# Mutations in a minibinder against a Rhodococcus chorismate mutase family protein

The target is a chorismate mutase family protein from Rhodococcus.

Target sequence: MDDTNGRNGAGRTDRTIHREVSAPHAHDELESLREELDRIDGQLLDSVRDRIDVCARIAVVKRRSAIPMMQPRRVGAVHEHARSYAQRHDLSVDFLRNLYDLLIAETCRVEDAIIDAVEPPDELGVRVRAVGGD

Starting binder sequence: SKIYLEESRIGLEQFREGGSILLGQPYIKHFAKAGNLPDAEKYSKSNDPEEILSALEKIVEYYEEEVKNN

Modelled complex:
Amino acid sequence: MDDTNGRNGAGRTDRTIHREVSAPHAHDELESLREELDRIDGQLLDSVRDRIDVCARIAVVKRRSAIPMMQPRRVGAVHEHARSYAQRHDLSVDFLRNLYDLLIAETCRVEDAIIDAVEPPDELGVRVRAVGGD
Amino acid sequence: SKIYLEESRIGLEQFREGGSILLGQPYIKHFAKAGNLPDAEKYSKSNDPEEILSALEKIVEYYEEEVKNN
């Protein structure tokens, strides 16, 4: 209390000089933000996993129904959704399109592995390799 | 079939507009057949946008002829 410093701004030489108070608080705030980022990154990776799983199940349906594995019309819809989302949230349109292109390319690799897993395994030795699953 | 023609045309146009080799490569892989693109495996791994573009154009031309001739 004396503390009751109602003193009130009398001496600027007291406490205003470069105390590290803000530096310790800045380090704590930074650590807290990093922990939040780590949590969000976990959610992101889980969502990527779940998206790949759904796309793999879609691929099985496409194969049973003679639907092409690559459907650029659907890719265009995904790109448009990403563009609209980027604009609403002040994100880079190019960044989100590139992110989805990476995701789609990875699902193509996984889908190829699923197709190969359905074929008899005794066909492996040929140059037809495929991504990891072939 | 007509669905392969439609999809390959859309894929070609998307590539012309955006040029992403990450999508062009799997487009070639999944739309090329024996007879519509010699060396399709090579082109499906190409990092040259002009090679990818040329391959996609040939694929579309094939499906256009296929639909026309039934």

All structures and binding outcomes here are computed, and none is measured.

Trial 1. With glutamine in place of Ser20, glutamate in place of Leu22 and alanine in place of Lys45, the predicted outcome is a large loss against the starting binder. No reliable pose emerges. Originally, Ser20 hydrogen-bonds to target Asp101, Leu22 rests on target Asp101 and Leu102, and Lys45 has no lasting contact. A carboxylate beside that aspartate may be repelled.

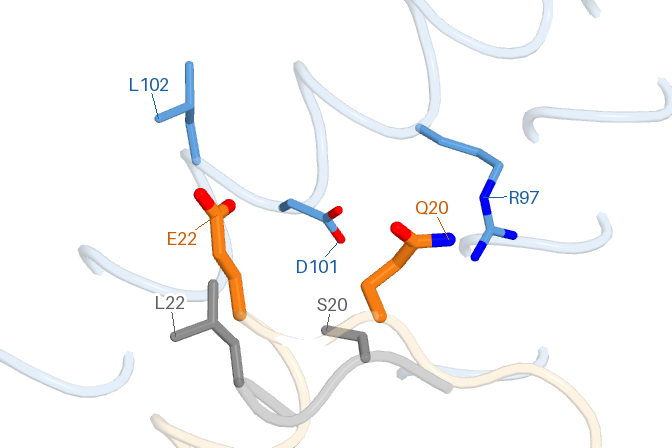
Glutamate in place of Leu22 and glutamine in place of Ser20, with old side chains gray, new ones orange, and target Arg97, Asp101 and Leu102 blue. Dashes in these pictures mark polar contacts in a single prediction; the text goes by what most predictions agree on, which may be fewer bonds.

Trial 2. With leucine in place of Gln14 and isoleucine in place of Leu22, the interface is expected to become much weaker. The binder's placement is uncertain. Gln14, in helix 1, hydrogen-bonds to the backbone of target Pro72, which a leucine side chain cannot do. The branching of isoleucine may also disturb packing.

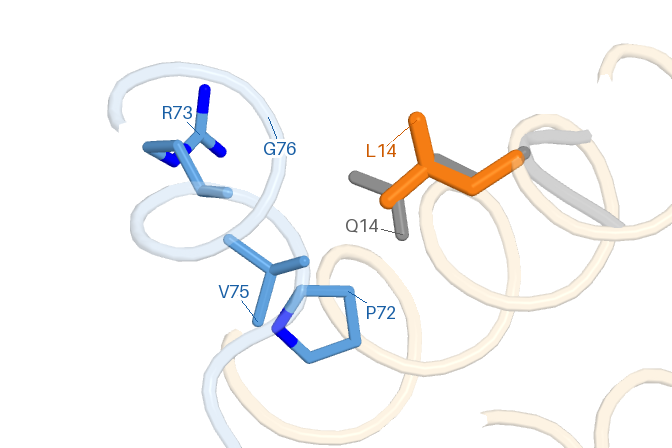
Leucine in place of Gln14, overlaid on the earlier pose, near target Pro72 and Arg73.

Trial 3. Isoleucine in place of Tyr4, leucine in place of Gln14 and lysine in place of Gln25 give a binder predicted to be far looser, with no dependable pose. Gln25 has no steady target contact, so likelier causes are the loss of the Gln14 hydrogen bond and of the Tyr4 ring against target Pro68.

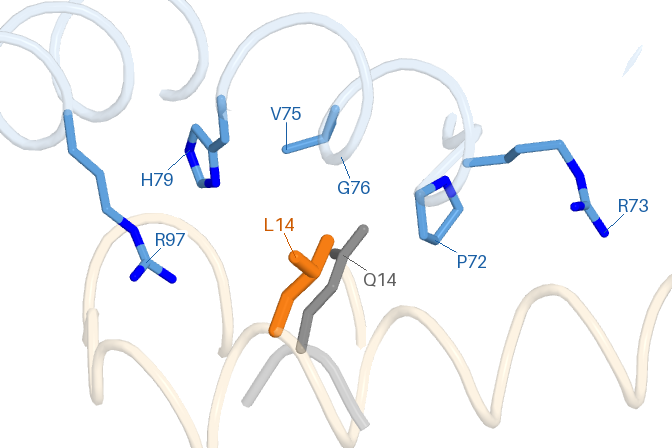
Leucine in place of Gln14, near target Pro72, Arg73, Val75 and Gly76.

Trial 4. The binder bearing valine in place of Ile3 and alanine in place of Phe31 is predicted to engage the target much less tightly, and cannot be placed reliably. Ile3 normally touches target Pro68, while Phe31, in helix 2, covers target Met70 and Pro72. Shrinking both probably leaves this nonpolar surface poorly covered.

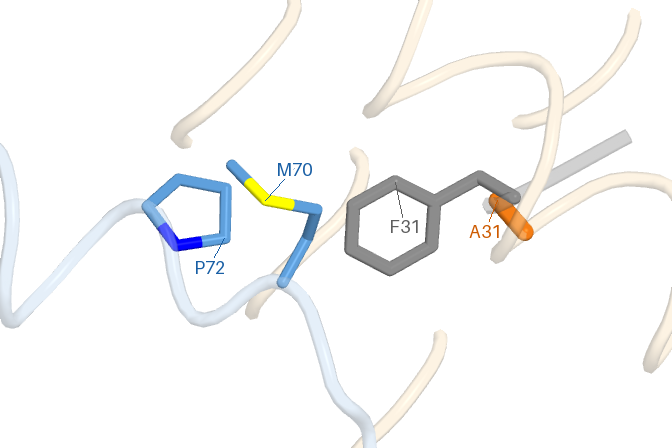
Alanine in place of Phe31, near target Met70 and Pro72.

Trial 5. Glutamine in place of Glu7, leucine in place of Gln14 and tyrosine in place of His30 send predicted binding sharply down. The original residues hydrogen-bond to the target at the Arg73 backbone, the Pro72 backbone and Asp112, respectively. Altering all three may disrupt these bonds, but there is no trustworthy pose to confirm it.

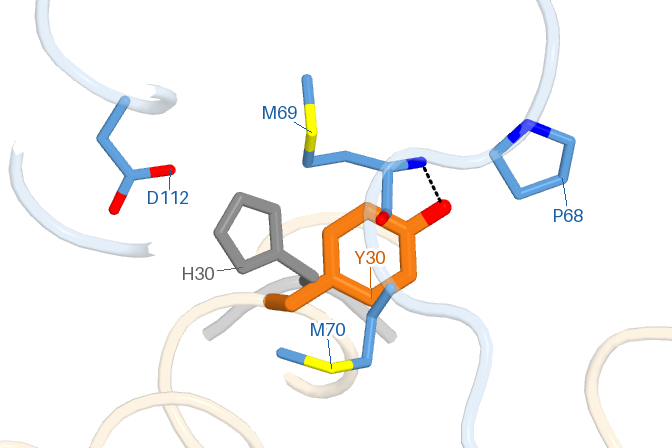
Tyrosine in place of His30, near target Met69, Met70 and Asp112.

Trial 6. In computation, tyrosine in place of Leu22 with phenylalanine in place of Leu23 looks like a large downgrade. The two helix 2 leucines lie against target Asp101, Leu102 and Ile104. Aromatic rings may suit this helical surface less well, although the variant's pose is unresolved.

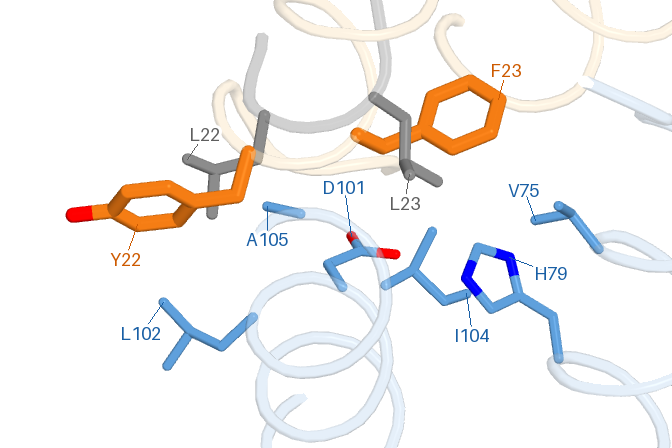
Tyrosine in place of Leu22 and phenylalanine in place of Leu23, near target Asp101, Leu102 and Ile104.

Trial 7. For methionine in place of Tyr4 and valine in place of Phe31, the predicted outcome is a large loss, without a settled pose. Both mutations remove rings that lie on the target loop, at its Pro68, Met70 and Pro72. Nonpolar character alone therefore seems insufficient at one or both positions.

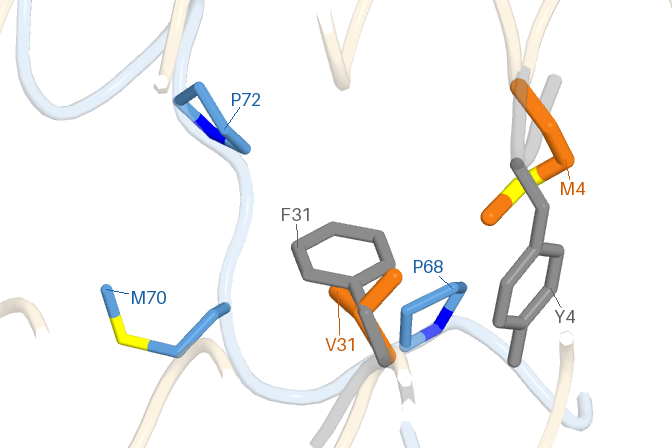
Valine in place of Phe31 and methionine in place of Tyr4, near target Pro68, Met70 and Pro72.

Trial 8. With tryptophan in place of Glu7 and arginine in place of Ser20, the modelled interface becomes much weaker, and its geometry is uncertain. Tryptophan may crowd target Gln71 and Pro72, and arginine may be too long to replace the serine's bond to target Asp101. The starting binder remains the best design so far.

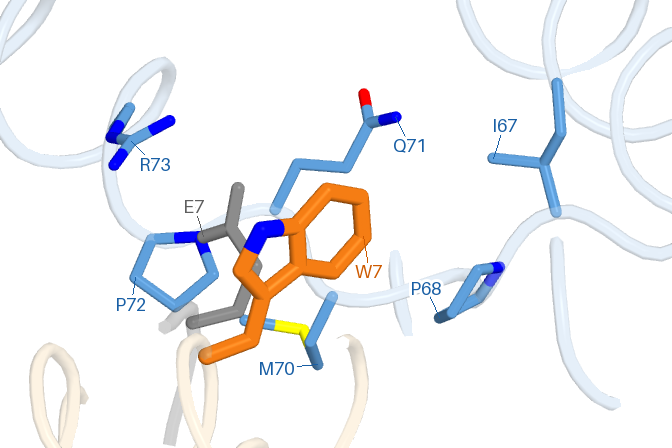
Tryptophan in place of Glu7, near target Gln71, Pro72 and Arg73.

Trial 9. Alanine in place of Gly11 and valine in place of Pro26 give a binder predicted to be tighter, and both are carried forward. Gly11 only grazes target Pro72, whereas Ala11 sits against it. Val26 keeps the contact with target Cys108 and adds target Ala105. Binder Leu22 also reaches that alanine, and binder Leu23 shifts from target Ile104 to Val75. Replacing glycine and proline may steady the helices as well as fill space, but the two contributions cannot be separated.

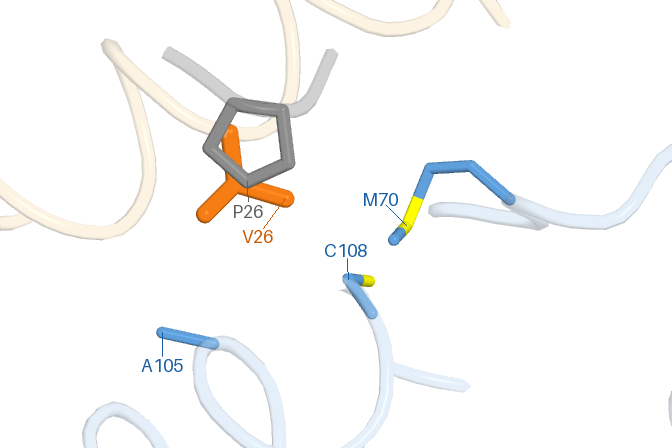
Valine in place of Pro26, near target Met70, Ala105 and Cys108.

Trial 10. The binder bearing leucine in place of Ile3 and serine in place of His30 is predicted to engage more tightly than the best design so far, and both mutations are kept. Leu3 retains target Pro68 and, along with binder Tyr4, gains target Ile67. Ser30 keeps target Met70 but gives up Met69, and binder Glu7 loses a salt bridge to target Arg73. Broader nonpolar coverage of the loop may outweigh these losses.

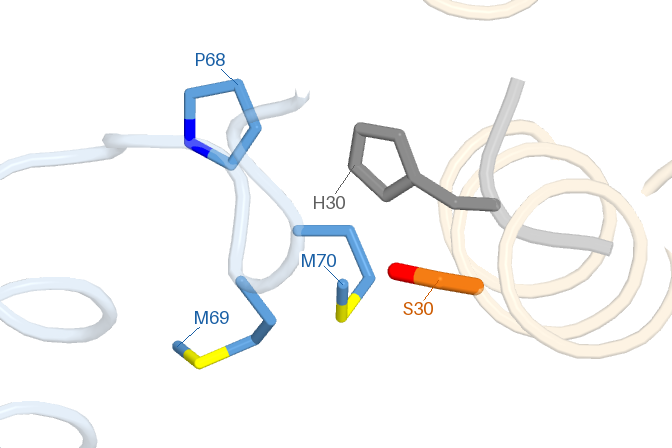
Serine in place of His30, near target Pro68, Met69 and Met70.

Trial 11. Phenylalanine in place of Val26 and isoleucine in place of Phe31 send predicted binding far down, leaving no credible pose, and neither is kept. Val26 fits among target Met70, Ala105 and Cys108, where a ring may be too large. Isoleucine, meanwhile, lacks the flat face that Phe31 offers target Met70 and Pro72.

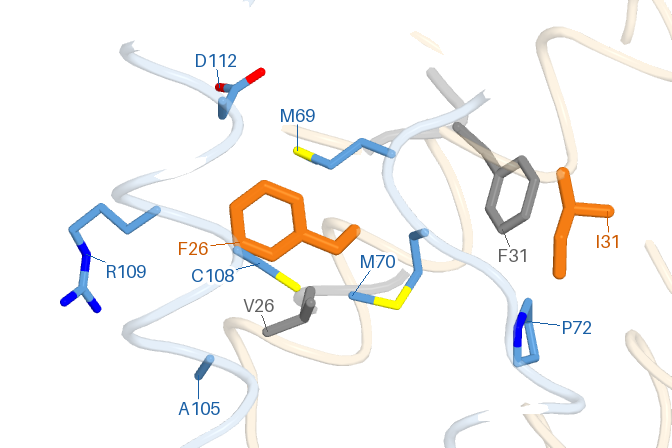
Phenylalanine in place of Val26 and isoleucine in place of Phe31, near target Met70, Pro72, Ala105 and Cys108.

Trial 12. In computation, asparagine in place of Tyr27, glycine in place of Ala34 and threonine in place of the binder's Asn70 look like a large downgrade and are dropped. Tyr27 leans on target Met70 and Pro72, which Asn27 scarcely reaches. The other two positions have no steady contact before or after, although glycine could loosen helix 2. Binder Tyr4 and Leu23 lose target Ile67 and Val75, respectively, and a new salt bridge from binder Lys33 to target Asp112 apparently cannot compensate.

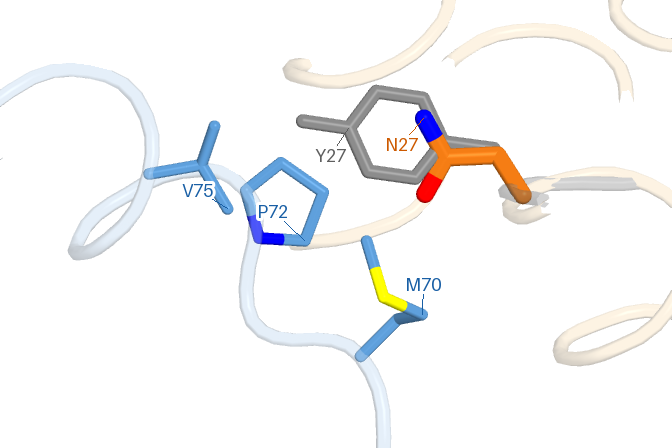
Asparagine in place of Tyr27, near target Met70, Pro72 and Val75.

Trial 13. For glutamate in place of Ala34, valine in place of Ala40 and phenylalanine in place of Tyr43, the predicted outcome is a gain, and all three are carried forward. Ala34 has no lasting contact, but Glu34 forms a salt bridge with target Arg63, hydrogen-bonds to the backbone of target Met69, and lies against target Met69 and Ile115. Binder Tyr4 adds target Ala66, while binder Glu7 adds target Pro68 and regains its bridge to target Arg73. Positions 40 and 43, in helix 3, make no steady target contact, so Glu34 offers a plausible explanation, though it is not tested alone.

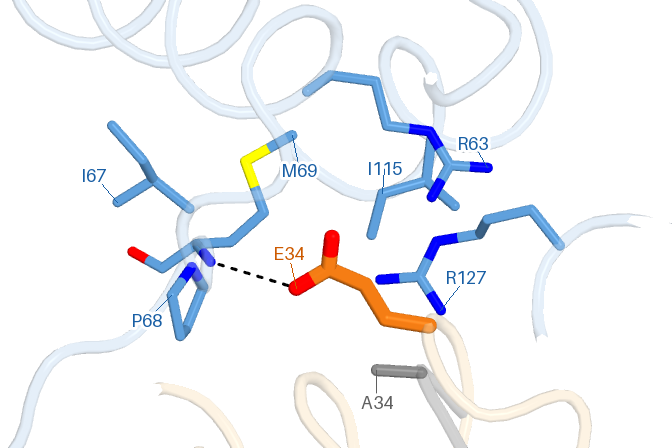
Glutamate in place of Ala34, near target Arg63, Met69 and Ile115.

Trial 14. With phenylalanine in place of Leu23, aspartate in place of Phe31 and arginine in place of Glu34, the interface is expected to become much weaker. No reliable pose is found, and none is kept. Arginine probably repels target Arg63, aspartate puts charge where a ring covered target Pro72, and phenylalanine may fit poorly at target Val75.

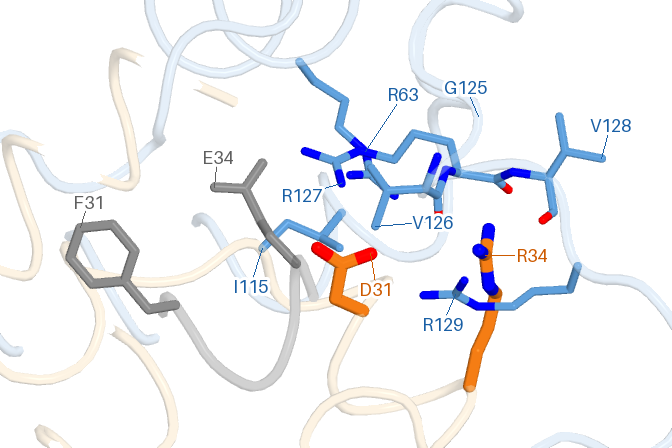
Arginine in place of Glu34 and aspartate in place of Phe31, overlaid on the earlier pose, with target Arg63, Ile115 and Arg127.

Trial 15. Tyrosine in place of Glu7 and isoleucine in place of Glu66 give a binder predicted to be looser, and both are dropped. Tyr7 still touches target Pro68, Gln71 and Pro72 but loses the salt bridge and backbone hydrogen bond to target Arg73. Binder Glu6 pairs with that arginine instead, and binder Phe31 loses target Pro72. Position 66, in helix 4, has no steady contact, so the lost polar bonds may explain the decline.

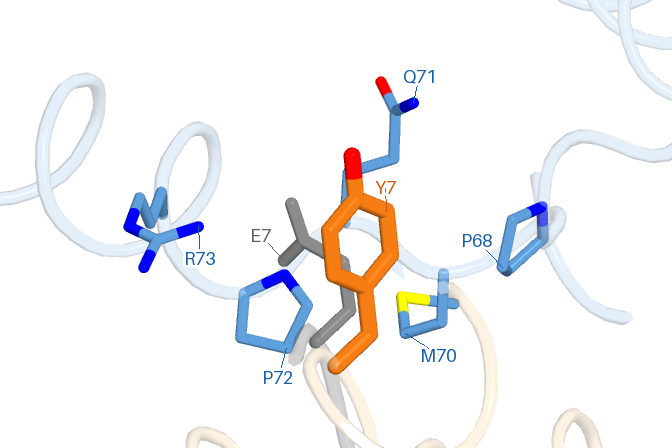
Tyrosine in place of Glu7, near target Pro68, Gln71, Pro72 and Arg73.

Trial 16. The binder bearing tyrosine in place of Leu22 and arginine in place of Lys33 is predicted to engage far less tightly than the best design so far, and is set aside. Tyr22 retains target Asp101, Leu102 and Ala105. Arg33 preserves the salt bridges to target Asp112 and Asp116 but loses target Ile115. Binder Lys29 leaves target Cys108, while binder Glu6 and Tyr27 gain target Arg73 and Val75, respectively. These modest changes do not explain so large a loss.

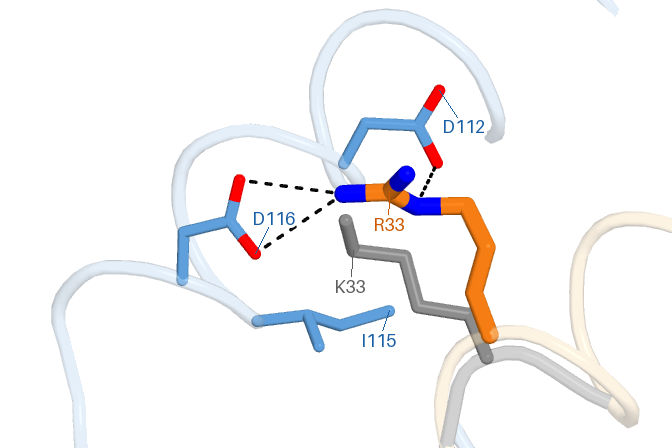
Arginine in place of Lys33, near target Asp112, Ile115 and Asp116.

Trial 17. Valine in place of Tyr4 and arginine in place of Leu23 send predicted binding down, and neither is kept. Val4 holds target Pro68 but no longer reaches Ala66 or Ile67. Arg23 trades target Val75 for a hydrogen bond to target His79 and a salt bridge to target Asp101. Binder Tyr27 takes over the valine contact, but binder Leu3, Leu22 and Val26 lose target Ile67, Ala105 and Met70, respectively. The new polar bonds seem not to repay the lost packing.

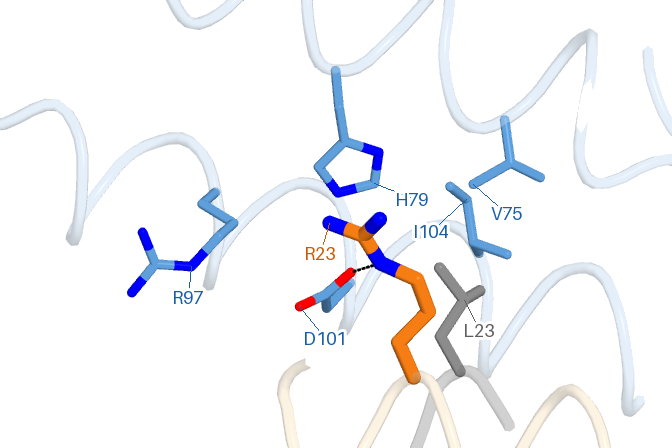
Arginine in place of Leu23, near target Val75, His79 and Asp101.

The best design overall combines the mutations of trials 9, 10 and 13. It has a confidently modelled interface and is predicted to bind far better than the starting binder.

Final binder sequence: SKLYLEESRIALEQFREGGSILLGQVYIKSFAKEGNLPDVEKFSKSNDPEEILSALEKIVEYYEEEVKNN

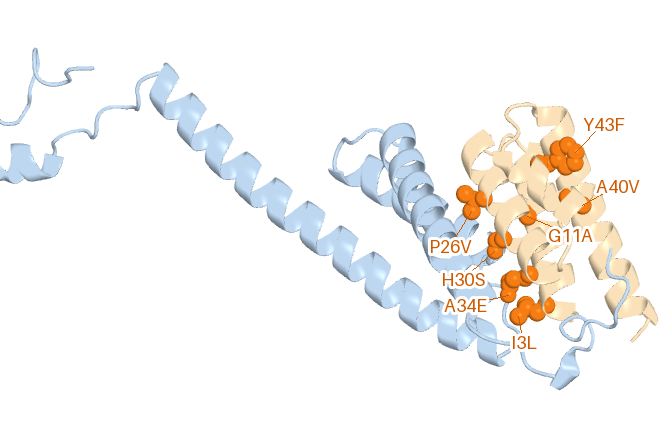
The final complex, with the target pale blue, the binder pale orange and the side chains that differ from the start as orange spheres.

The predictions favor broad nonpolar coverage of the target from Ala66 to Pro72. On the binder, this means leucine at position 3, alanine at 11, Ile10 alongside, and aromatic rings at 4, 27 and 31, while serine suffices at 30. Against target Val75 and the target helix from Asp101 to Cys108, they favor moderately sized aliphatic side chains, namely binder Leu22, Leu23 and Val26.

Around this packing, they favor matched polar partners. Binder Glu7 and Glu34 pair with target Arg73 and Arg63, binder Gln14 bonds to the backbone of target Pro72, and binder Ser20 bonds to target Asp101. Binder Lys29 and Lys33 meet the target's acidic patch at Asp112 and Asp116.

The predictions disfavor removing the binder's rings at 4, 27 or 31, adding rings at 7, 22, 23 or 26, introducing charge at 22, 23 or 31, putting leucine at 14, and reversing the charge at 34. Every trial changes several residues, so each preference for a single position remains an inference.